# Engineering an antibody Fv against DNA primase

Target, DNA primase from Bacteroidales: MGMTVIDLDIKNLPLEDFMKAMGFEPINRNNNLLTYESPYSANGNIVVDTDANGWYDKAQPEKMYGGIYDLAYEIIGSANKSELNLFIASEMKKVRDVKMYHVTANAPERKQELPQRKRGMRL

Starting Fv, numbered sequentially along each chain: VH: QVQLQQPGAELVKPGASVRLSCKASGYISRFIWIYWVRQRPGQGLQSIGGIYVRNDETNFNERFKTKATLTVDKSSSIAYLQLNSLTSEDSAVYYCTRALKVDPGFIFVYWGQGTLVTVSA VL: DIQMTQTTSSLSASLGDRVTISCRASQDISDRLNWYQQKPDGTVKLLIYYASNLESGVSSRFSGSGSGTDYSLTIKNLEQEDIATYFCQQSYSSPATFGGGTKLEIK

Co-folded model of the target and the binder:
Amino acid sequence: MGMTVIDLDIKNLPLEDFMKAMGFEPINRNNNLLTYESPYSANGNIVVDTDANGWYDKAQPEKMYGGIYDLAYEIIGSANKSELNLFIASEMKKVRDVKMYHVTANAPERKQELPQRKRGMRL
Amino acid sequence: QVQLQQPGAELVKPGASVRLSCKASGYISRFIWIYWVRQRPGQGLQSIGGIYVRNDETNFNERFKTKATLTVDKSSSIAYLQLNSLTSEDSAVYYCTRALKVDPGFIFVYWGQGTLVTVSA
Amino acid sequence: DIQMTQTTSSLSASLGDRVTISCRASQDISDRLNWYQQKPDGTVKLLIYYASNLESGVSSRFSGSGSGTDYSLTIKNLEQEDIATYFCQQSYSSPATFGGGTKLEIK
């Protein structure tokens, strides 16, 4: 039985856990909205919506938003799907007990209900 | 697209030092490693070490810990490998790579074209 | 250090052939085995990661297999552009270590 990184259901991993894995804690919380220092921009902020499992850039919410892949893209500057998968999986191991068996079934894709955005995977 | 640009060749004398550059085009993310690998003539690839852009953390092959110094200039997006006390055994092609740490190992996702270092009297 | 062994240093084959390149680790590396292609001009690219995962943009003519200590890279329907040296590398522990390489030539 082999293990592969791609058996993780990466799309549905909680953004709060991903932020914690990278060493970020919320600087403000308003119900389901967590504000963090930006992982990709000096002096910037992002907001994570824990109900939608989505995020947006506080200064540019119409331009920089999405799910975990979109956030990883902004962080590492690469649309290479292999690199994104490996980055997310290796960070998430810091905070989750994840077993990487080849197992079926991705969770259904979830739409975001952000004020000014549609949920989009630019990747 | 990620590209790593390296000069083609360096000629140095035994006992001298050399500083090899690796310029990233596009992003030089805080959350990636720049890792160096060499290939001596007629031999395989040998990892040297890498630097984590975020905090300058290093990871070295123990064989190179005193031979090599790793730095990154974030403002210019250039990583550097300095090699000291060169001998003919250090003649090789030196590659920089953009790497991901997959604890405790590394995967080398993008490679520069390599710099041929020739050490000759 | 984990030693990686590619016992075949050179391999000659014809266009359209299927070839298999072997790699053995000195201990179980739990599928942490990656394959790289080095073209004659020295350019290197990642082909396969974690034993069997095809890197983005790499031809499906390439595939990887194996587990434990024994791994292989298979190239089917050989094309002229496949002339290269192929290296395995383990990402199970530090330092990263590579096999000695297998040079593929087309007859």

All structures and binding effects described here were computed, not measured.

## Variant 1

The starting Fv, the first template, received VH Arg30 to His, VH Arg98 to Lys, VL Asp31 to Ala and VL Tyr49 to Trp. Arg30 had hydrogen-bonded to the target backbone at Ser38 and Pro39, and Arg98 at Ile76 while salt-bridging target Glu83. Tyr49 had rested on target Ser82 and Leu86; Asp31 had no stable contact.

Predicted binding got much worse. No reliable pose emerged to explain why.

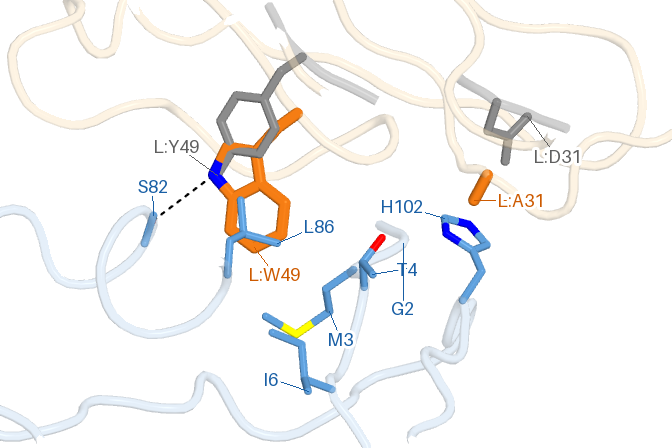
VL Tyr49 to Trp and Asp31 to Ala with target Ser82, Leu86 and His102 (old side chains gray, new orange, target blue). Throughout, dashed lines are the polar contacts of just the one model drawn; the text follows the consensus of the predictions, so the two can differ.

## Variant 2

VH Phe31 to Arg and Leu100 to Ile accompanied VL Tyr50 to Gly and Glu55 to Leu. Phe31 had nestled among target Met22, Phe24, Pro39, Ile75 and Phe87. Leu100 and Tyr50 had shared target Leu86, and Glu55 had hydrogen-bonded to target Asn80 and Ser82.

This variant was a worse predicted binder than the template. Arg31 formed a salt bridge with target Glu91 but left Met22 and Pro39, and Gly50 lost Leu86. Reduced hydrophobic packing may have outweighed the new bridge.

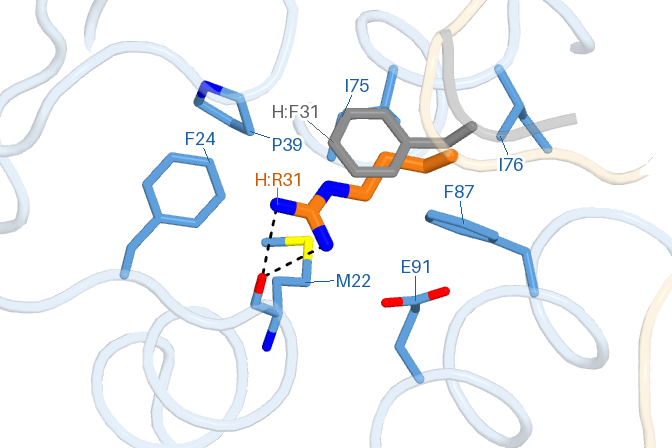
VH Phe31 to Arg with target Met22, Phe24, Phe87 and Glu91.

## Variant 3

VL Tyr50, which lay against target Leu86, was changed to Ser.

Predicted affinity decreased. The pose was uncertain, but serine was probably too small to cover the leucine.

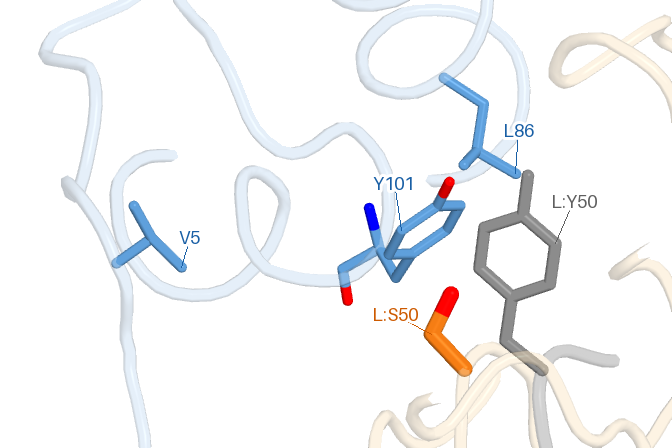
VL Tyr50 to Ser with target Leu86 and Tyr101.

## Variant 4

VH received Ser29 to Arg, Ile32 to Leu, Leu100 to Ile and Tyr110 to Ala. Ser29 had hydrogen-bonded to the target's Ile75 backbone, and Tyr110 to target Asn80. Ile32 had touched target Ile76, and Leu100 target Glu83, Leu86 and Phe87.

The prediction flagged a possible affinity loss. Without a dependable pose, the cause remained open.

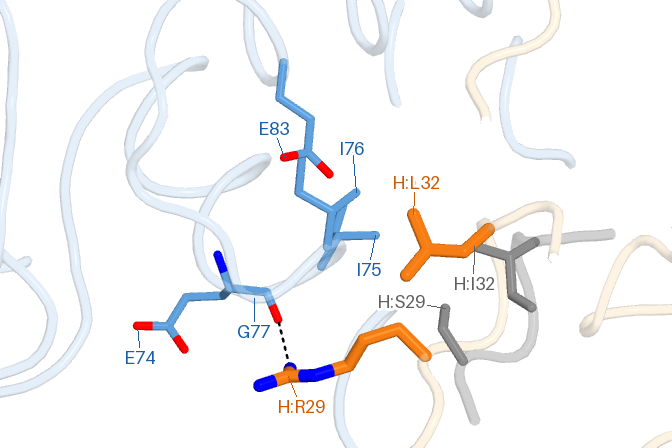
VH Ser29 to Arg and Ile32 to Leu with target Ile75 and Ile76.

## Variant 5

VH Arg30 to Lys, Phe31 to Leu and Lys101 to Leu joined VL Leu54 to Met. Arg30 and Phe31 had both contacted target Pro39, the Lys101 backbone had hydrogen-bonded to target Ser90, and Leu54 had grazed target Ser82.

Modelled binding became far weaker, with no trustworthy pose. Shortening residues 30 and 31 may have contributed.

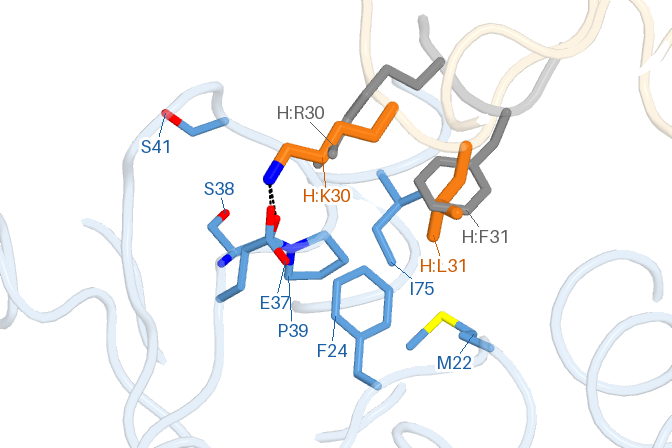
VH Phe31 to Leu and Arg30 to Lys with target Phe24, Ser38 and Pro39.

## Variant 6

VH Arg98 to Tyr replaced the partner of target Ile76 and Glu83, while VL Asp31 to Glu altered a residue without stable contacts.

The variant was predicted to bind far worse than the template. Its pose was unresolved, but tyrosine cannot form a salt bridge with Glu83, a plausible cause.

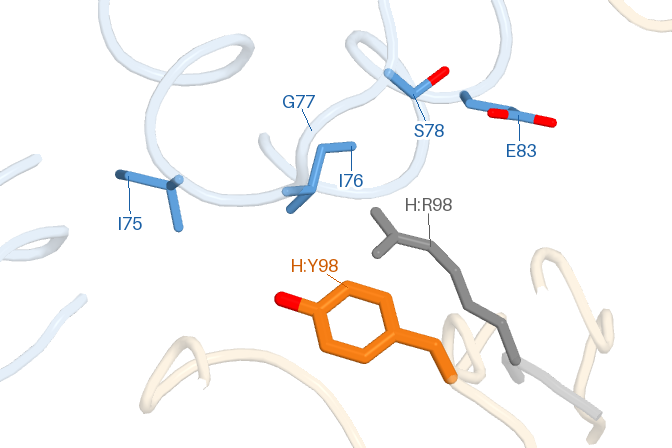
VH Arg98 to Tyr with target Ile76 and Glu83.

## Variant 7

VH Arg54 to Phe was paired with VH Lys101 to Thr. Arg54 had hydrogen-bonded to the target's Met22 backbone, and the Lys101 backbone to target Ser90.

Computed affinity fell steeply, and the Fv could not be placed reliably. Phenylalanine's inability to donate a side-chain hydrogen bond may have mattered.

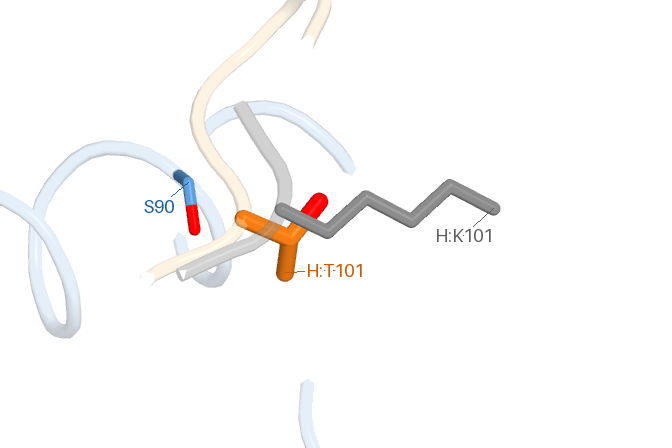
VH Lys101 to Thr, laid onto the template's pose, with target Ser90.

## Variant 8

VH Val109, which sat against target Glu83, was changed to Leu.

The prediction pointed to an affinity gain, and this variant became the template. Leu109 still touched Glu83, and neighbouring VH Tyr110 gained a hydrogen bond to target Ser78. The longer side chain perhaps improved the loop's fit.

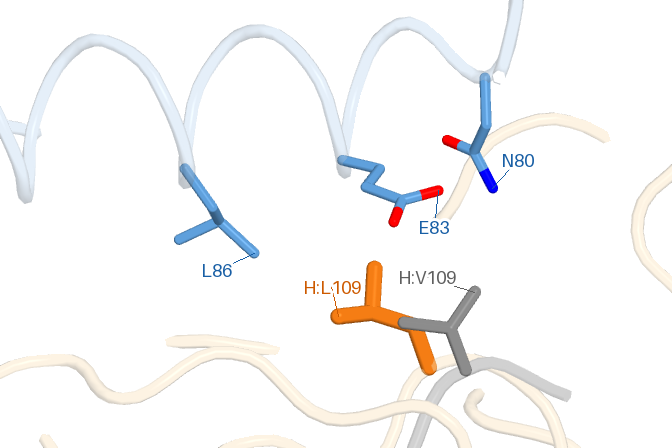
VH Val109 to Leu with target Asn80, Glu83 and Leu86.

## Variant 9

VH Leu109 to Pro came with VL Glu55 to Asp. Leu109 had touched target Glu83, and Glu55 had hydrogen-bonded to target Asn80 and Ser82.

Predicted binding worsened greatly, leaving no credible pose. Proline may have distorted the loop, or aspartate may have fallen short of its partners.

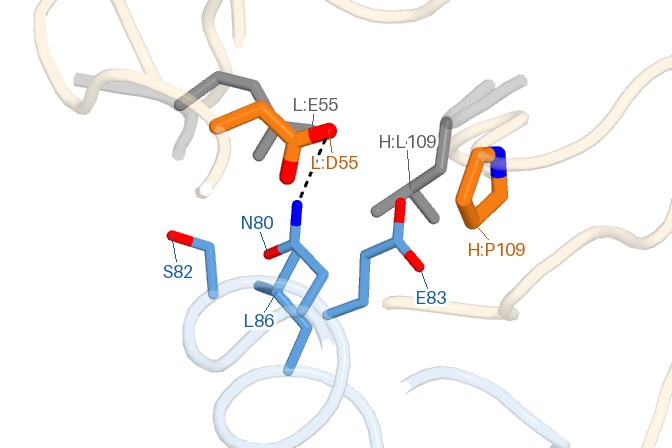
VL Glu55 to Asp and VH Leu109 to Pro with target Asn80, Ser82 and Glu83.

## Variant 10

VH Ser29 was changed to Ala. The serine had touched target Ile76 and hydrogen-bonded to the Ile75 backbone.

This was a much poorer predicted binder than the template. Although the pose was uncertain, alanine lacks only the hydroxyl, suggesting that its hydrogen bond was important.

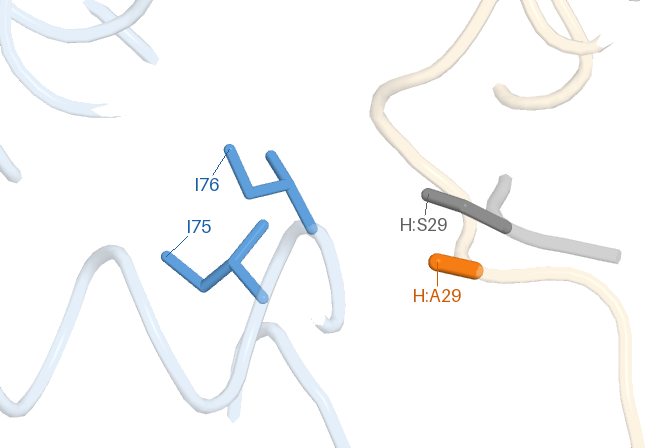
VH Ser29 to Ala with target Ile75 and Ile76.

## Variant 11

VH Asp103 to Leu accompanied VL Glu55 to Phe. Asp103 had no lasting contact, whereas Glu55 had hydrogen-bonded to target Asn80 and Ser82.

Predicted affinity increased, making this the template. Phe55 lay across Asn80 and Ser82, and Leu103 brushed target Lys93. VL Ser56 now bonded to Asn80 through its backbone, while VH Tyr110 lost its bonds to target Ser78 and Asn80. Nonpolar groups shed water more easily than carboxylates, which may explain the pair's benefit.

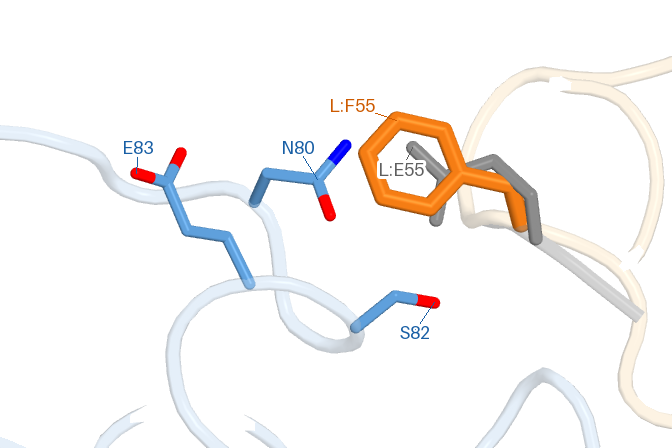
VL Glu55 to Phe with target Asn80, Ser82 and Glu83.

## Variant 12

VH Phe31 to Tyr, Arg54 to Leu and Tyr110 to Ser joined VL Ser56 to Leu. Phe31 and Arg54 had both engaged target Met22, Tyr110 had skimmed target Ser78, Asn80 and Glu83, and the Ser56 backbone had bonded to target Asn80 and Ser82.

The computation flagged a large affinity loss. Tyr31 lost target Met22 and Phe24, Leu54 and Ser110 made no stable contact, and VH Arg98 lost its bond to target Ile76. Leu56's added packing on target Asn80 and Lys81 apparently could not compensate.

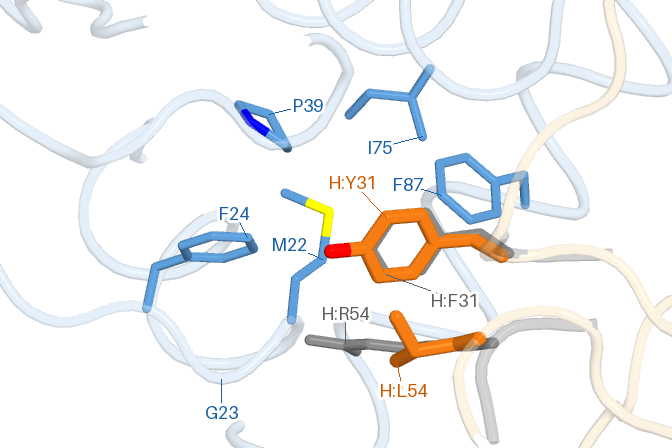
VH Phe31 to Tyr and Arg54 to Leu with target Met22, Phe24 and Phe87.

## Variant 13

VH Arg54 to Lys came with VL Arg32 to Glu, Ser56 to Asp and Tyr92 to Lys. Arg54 had bonded to target Met22, and Ser56 to target Asn80 and Ser82. Arg32 had sat near target Lys93; Tyr92 had no stable contact.

This variant was a better predicted binder and became the template. Lys54 and Asp56 kept those bonds, and Asp56 added packing on target Asn80 and Lys81 and a hydrogen bond to the Lys81 backbone. These contacts, or relief of the repulsion between Arg32 and Lys93, may have helped; no change was tested alone.

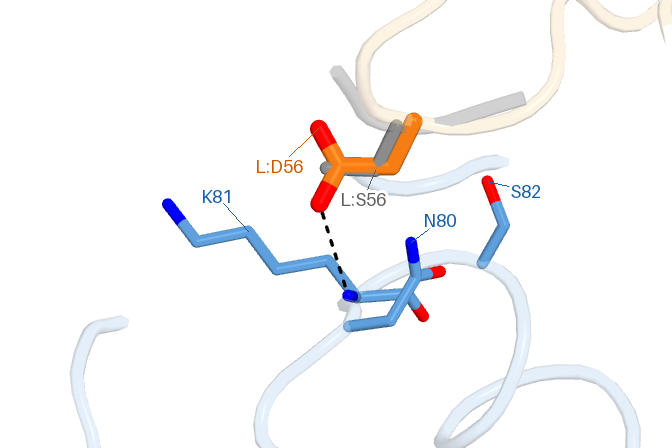
VL Ser56 to Asp with target Asn80, Lys81 and Ser82.

## Variant 14

VL Asp31, which had no persistent target contact, was changed to Asn.

Predicted affinity was roughly maintained, and the template was kept. Asn31 also stayed unengaged, so its charge probably mattered little.

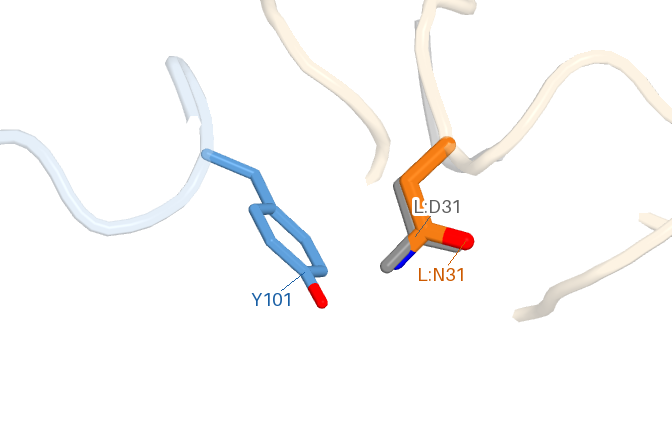
VL Asp31 to Asn with target Tyr101.

## Variant 15

VH Ser29 to Val, Arg30 to Ile and Tyr110 to His joined VL Tyr50 to Phe. Ser29 and Arg30 had hydrogen-bonded to the target backbone, and Tyr110 to target Glu83. Tyr50 had covered target Leu86 and Met100.

The prediction signalled an affinity loss. His110 and Phe50 preserved their contacts, but Val29 and Ile30 lost the backbone bonds, a likely cause. VH Ile107 also left target Leu86.

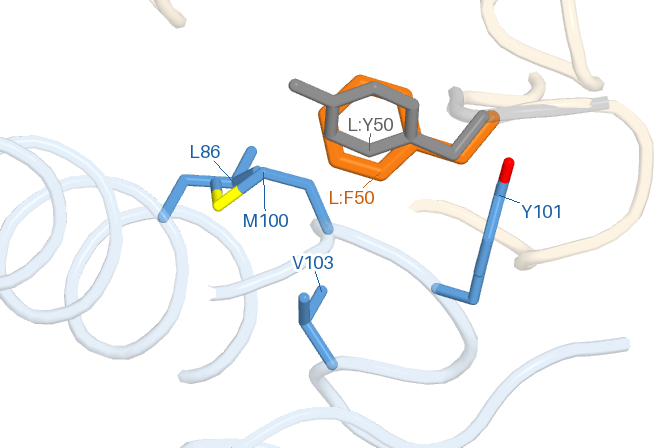
VL Tyr50 to Phe with target Leu86 and Met100.

## Variant 16

VH Phe31 to Ile, Tyr52 to Trp and Lys54 to Phe accompanied VL Asp56 to Asn. Phe31 had occupied the hydrophobic patch around target Phe24, Tyr52 had grazed target Glu91, Lys54 had bonded to target Met22, and Asp56 had held target Asn80 through Ser82.

Modelled binding got far worse. No reliable pose was available to separate the causes.

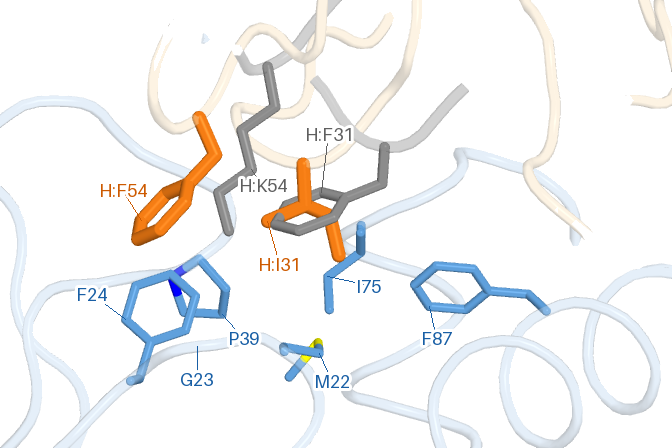
VH Phe31 to Ile and Lys54 to Phe with target Met22, Phe24 and Phe87.

## Variant 17

VH Lys101, by now only brushing target Ser90, was changed to Glu.

The variant was predicted to bind about as well as the template, which was retained. Glu101 touched Ser90 just as lightly, suggesting that this side chain contributed little.

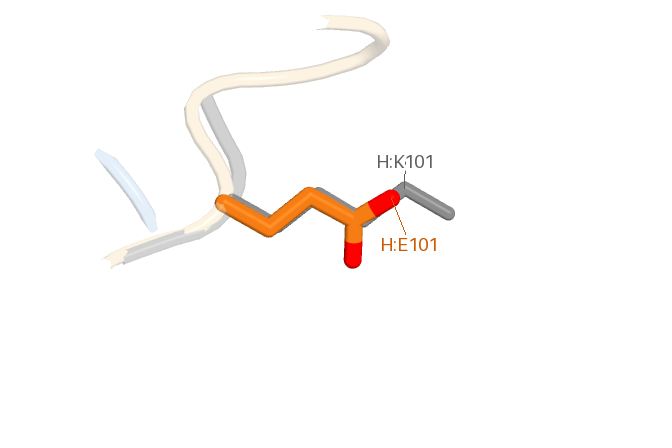
VH Lys101 to Glu, with no target residue close enough to draw.

## The final design and the target's preferences

Variant 13 was best overall, with far better predicted binding than the start. It carried VH Arg54 to Lys, Asp103 to Leu and Val109 to Leu, plus VL Arg32 to Glu, Glu55 to Phe, Ser56 to Asp and Tyr92 to Lys.

Final Fv: VH: QVQLQQPGAELVKPGASVRLSCKASGYISRFIWIYWVRQRPGQGLQSIGGIYVKNDETNFNERFKTKATLTVDKSSSIAYLQLNSLTSEDSAVYYCTRALKVLPGFIFLYWGQGTLVTVSA VL: DIQMTQTTSSLSASLGDRVTISCRASQDISDELNWYQQKPDGTVKLLIYYASNLFDGVSSRFSGSGSGTDYSLTIKNLEQEDIATYFCQQSKSSPATFGGGTKLEIK

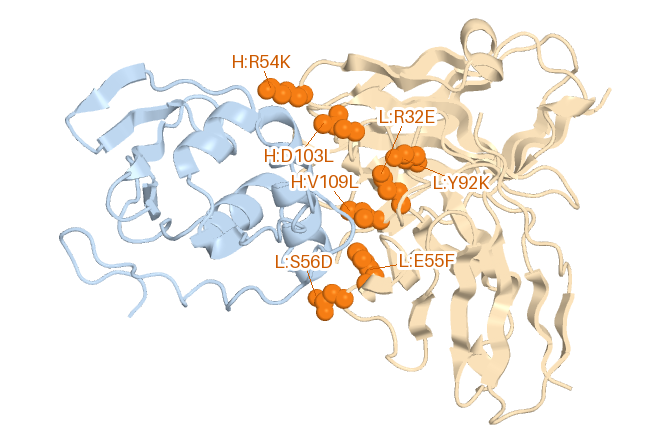
The final complex, with the target pale blue, the Fv pale orange and side chains differing from the start as orange spheres.

The predictions favored hydrogen-bond donors facing the target backbone: VH Ser29, Arg30, Lys or Arg at 54, and Arg98, which also paired with target Glu83. For packing, they favored VH Phe31 in the hydrophobic patch, VH Leu109 against Glu83, and VH Leu100 and Ile107 with VL Tyr49 and Tyr50 around target Leu86. Of these, only Ser29, Leu109 and Tyr50 were supported by single changes.

In combination, the predictions also favored aromatic VL Phe55 and acidic VL Asp56 along target Asn80 to Ser82, with VH Leu103 and no positive charge at VL 32 near target Lys93. They argued against removing the VH Ser29 hydroxyl or shrinking VL Tyr50 and, less directly, against replacing VH Arg30, Phe31 or Arg98, making VH 54 hydrophobic, or placing proline at VH 109.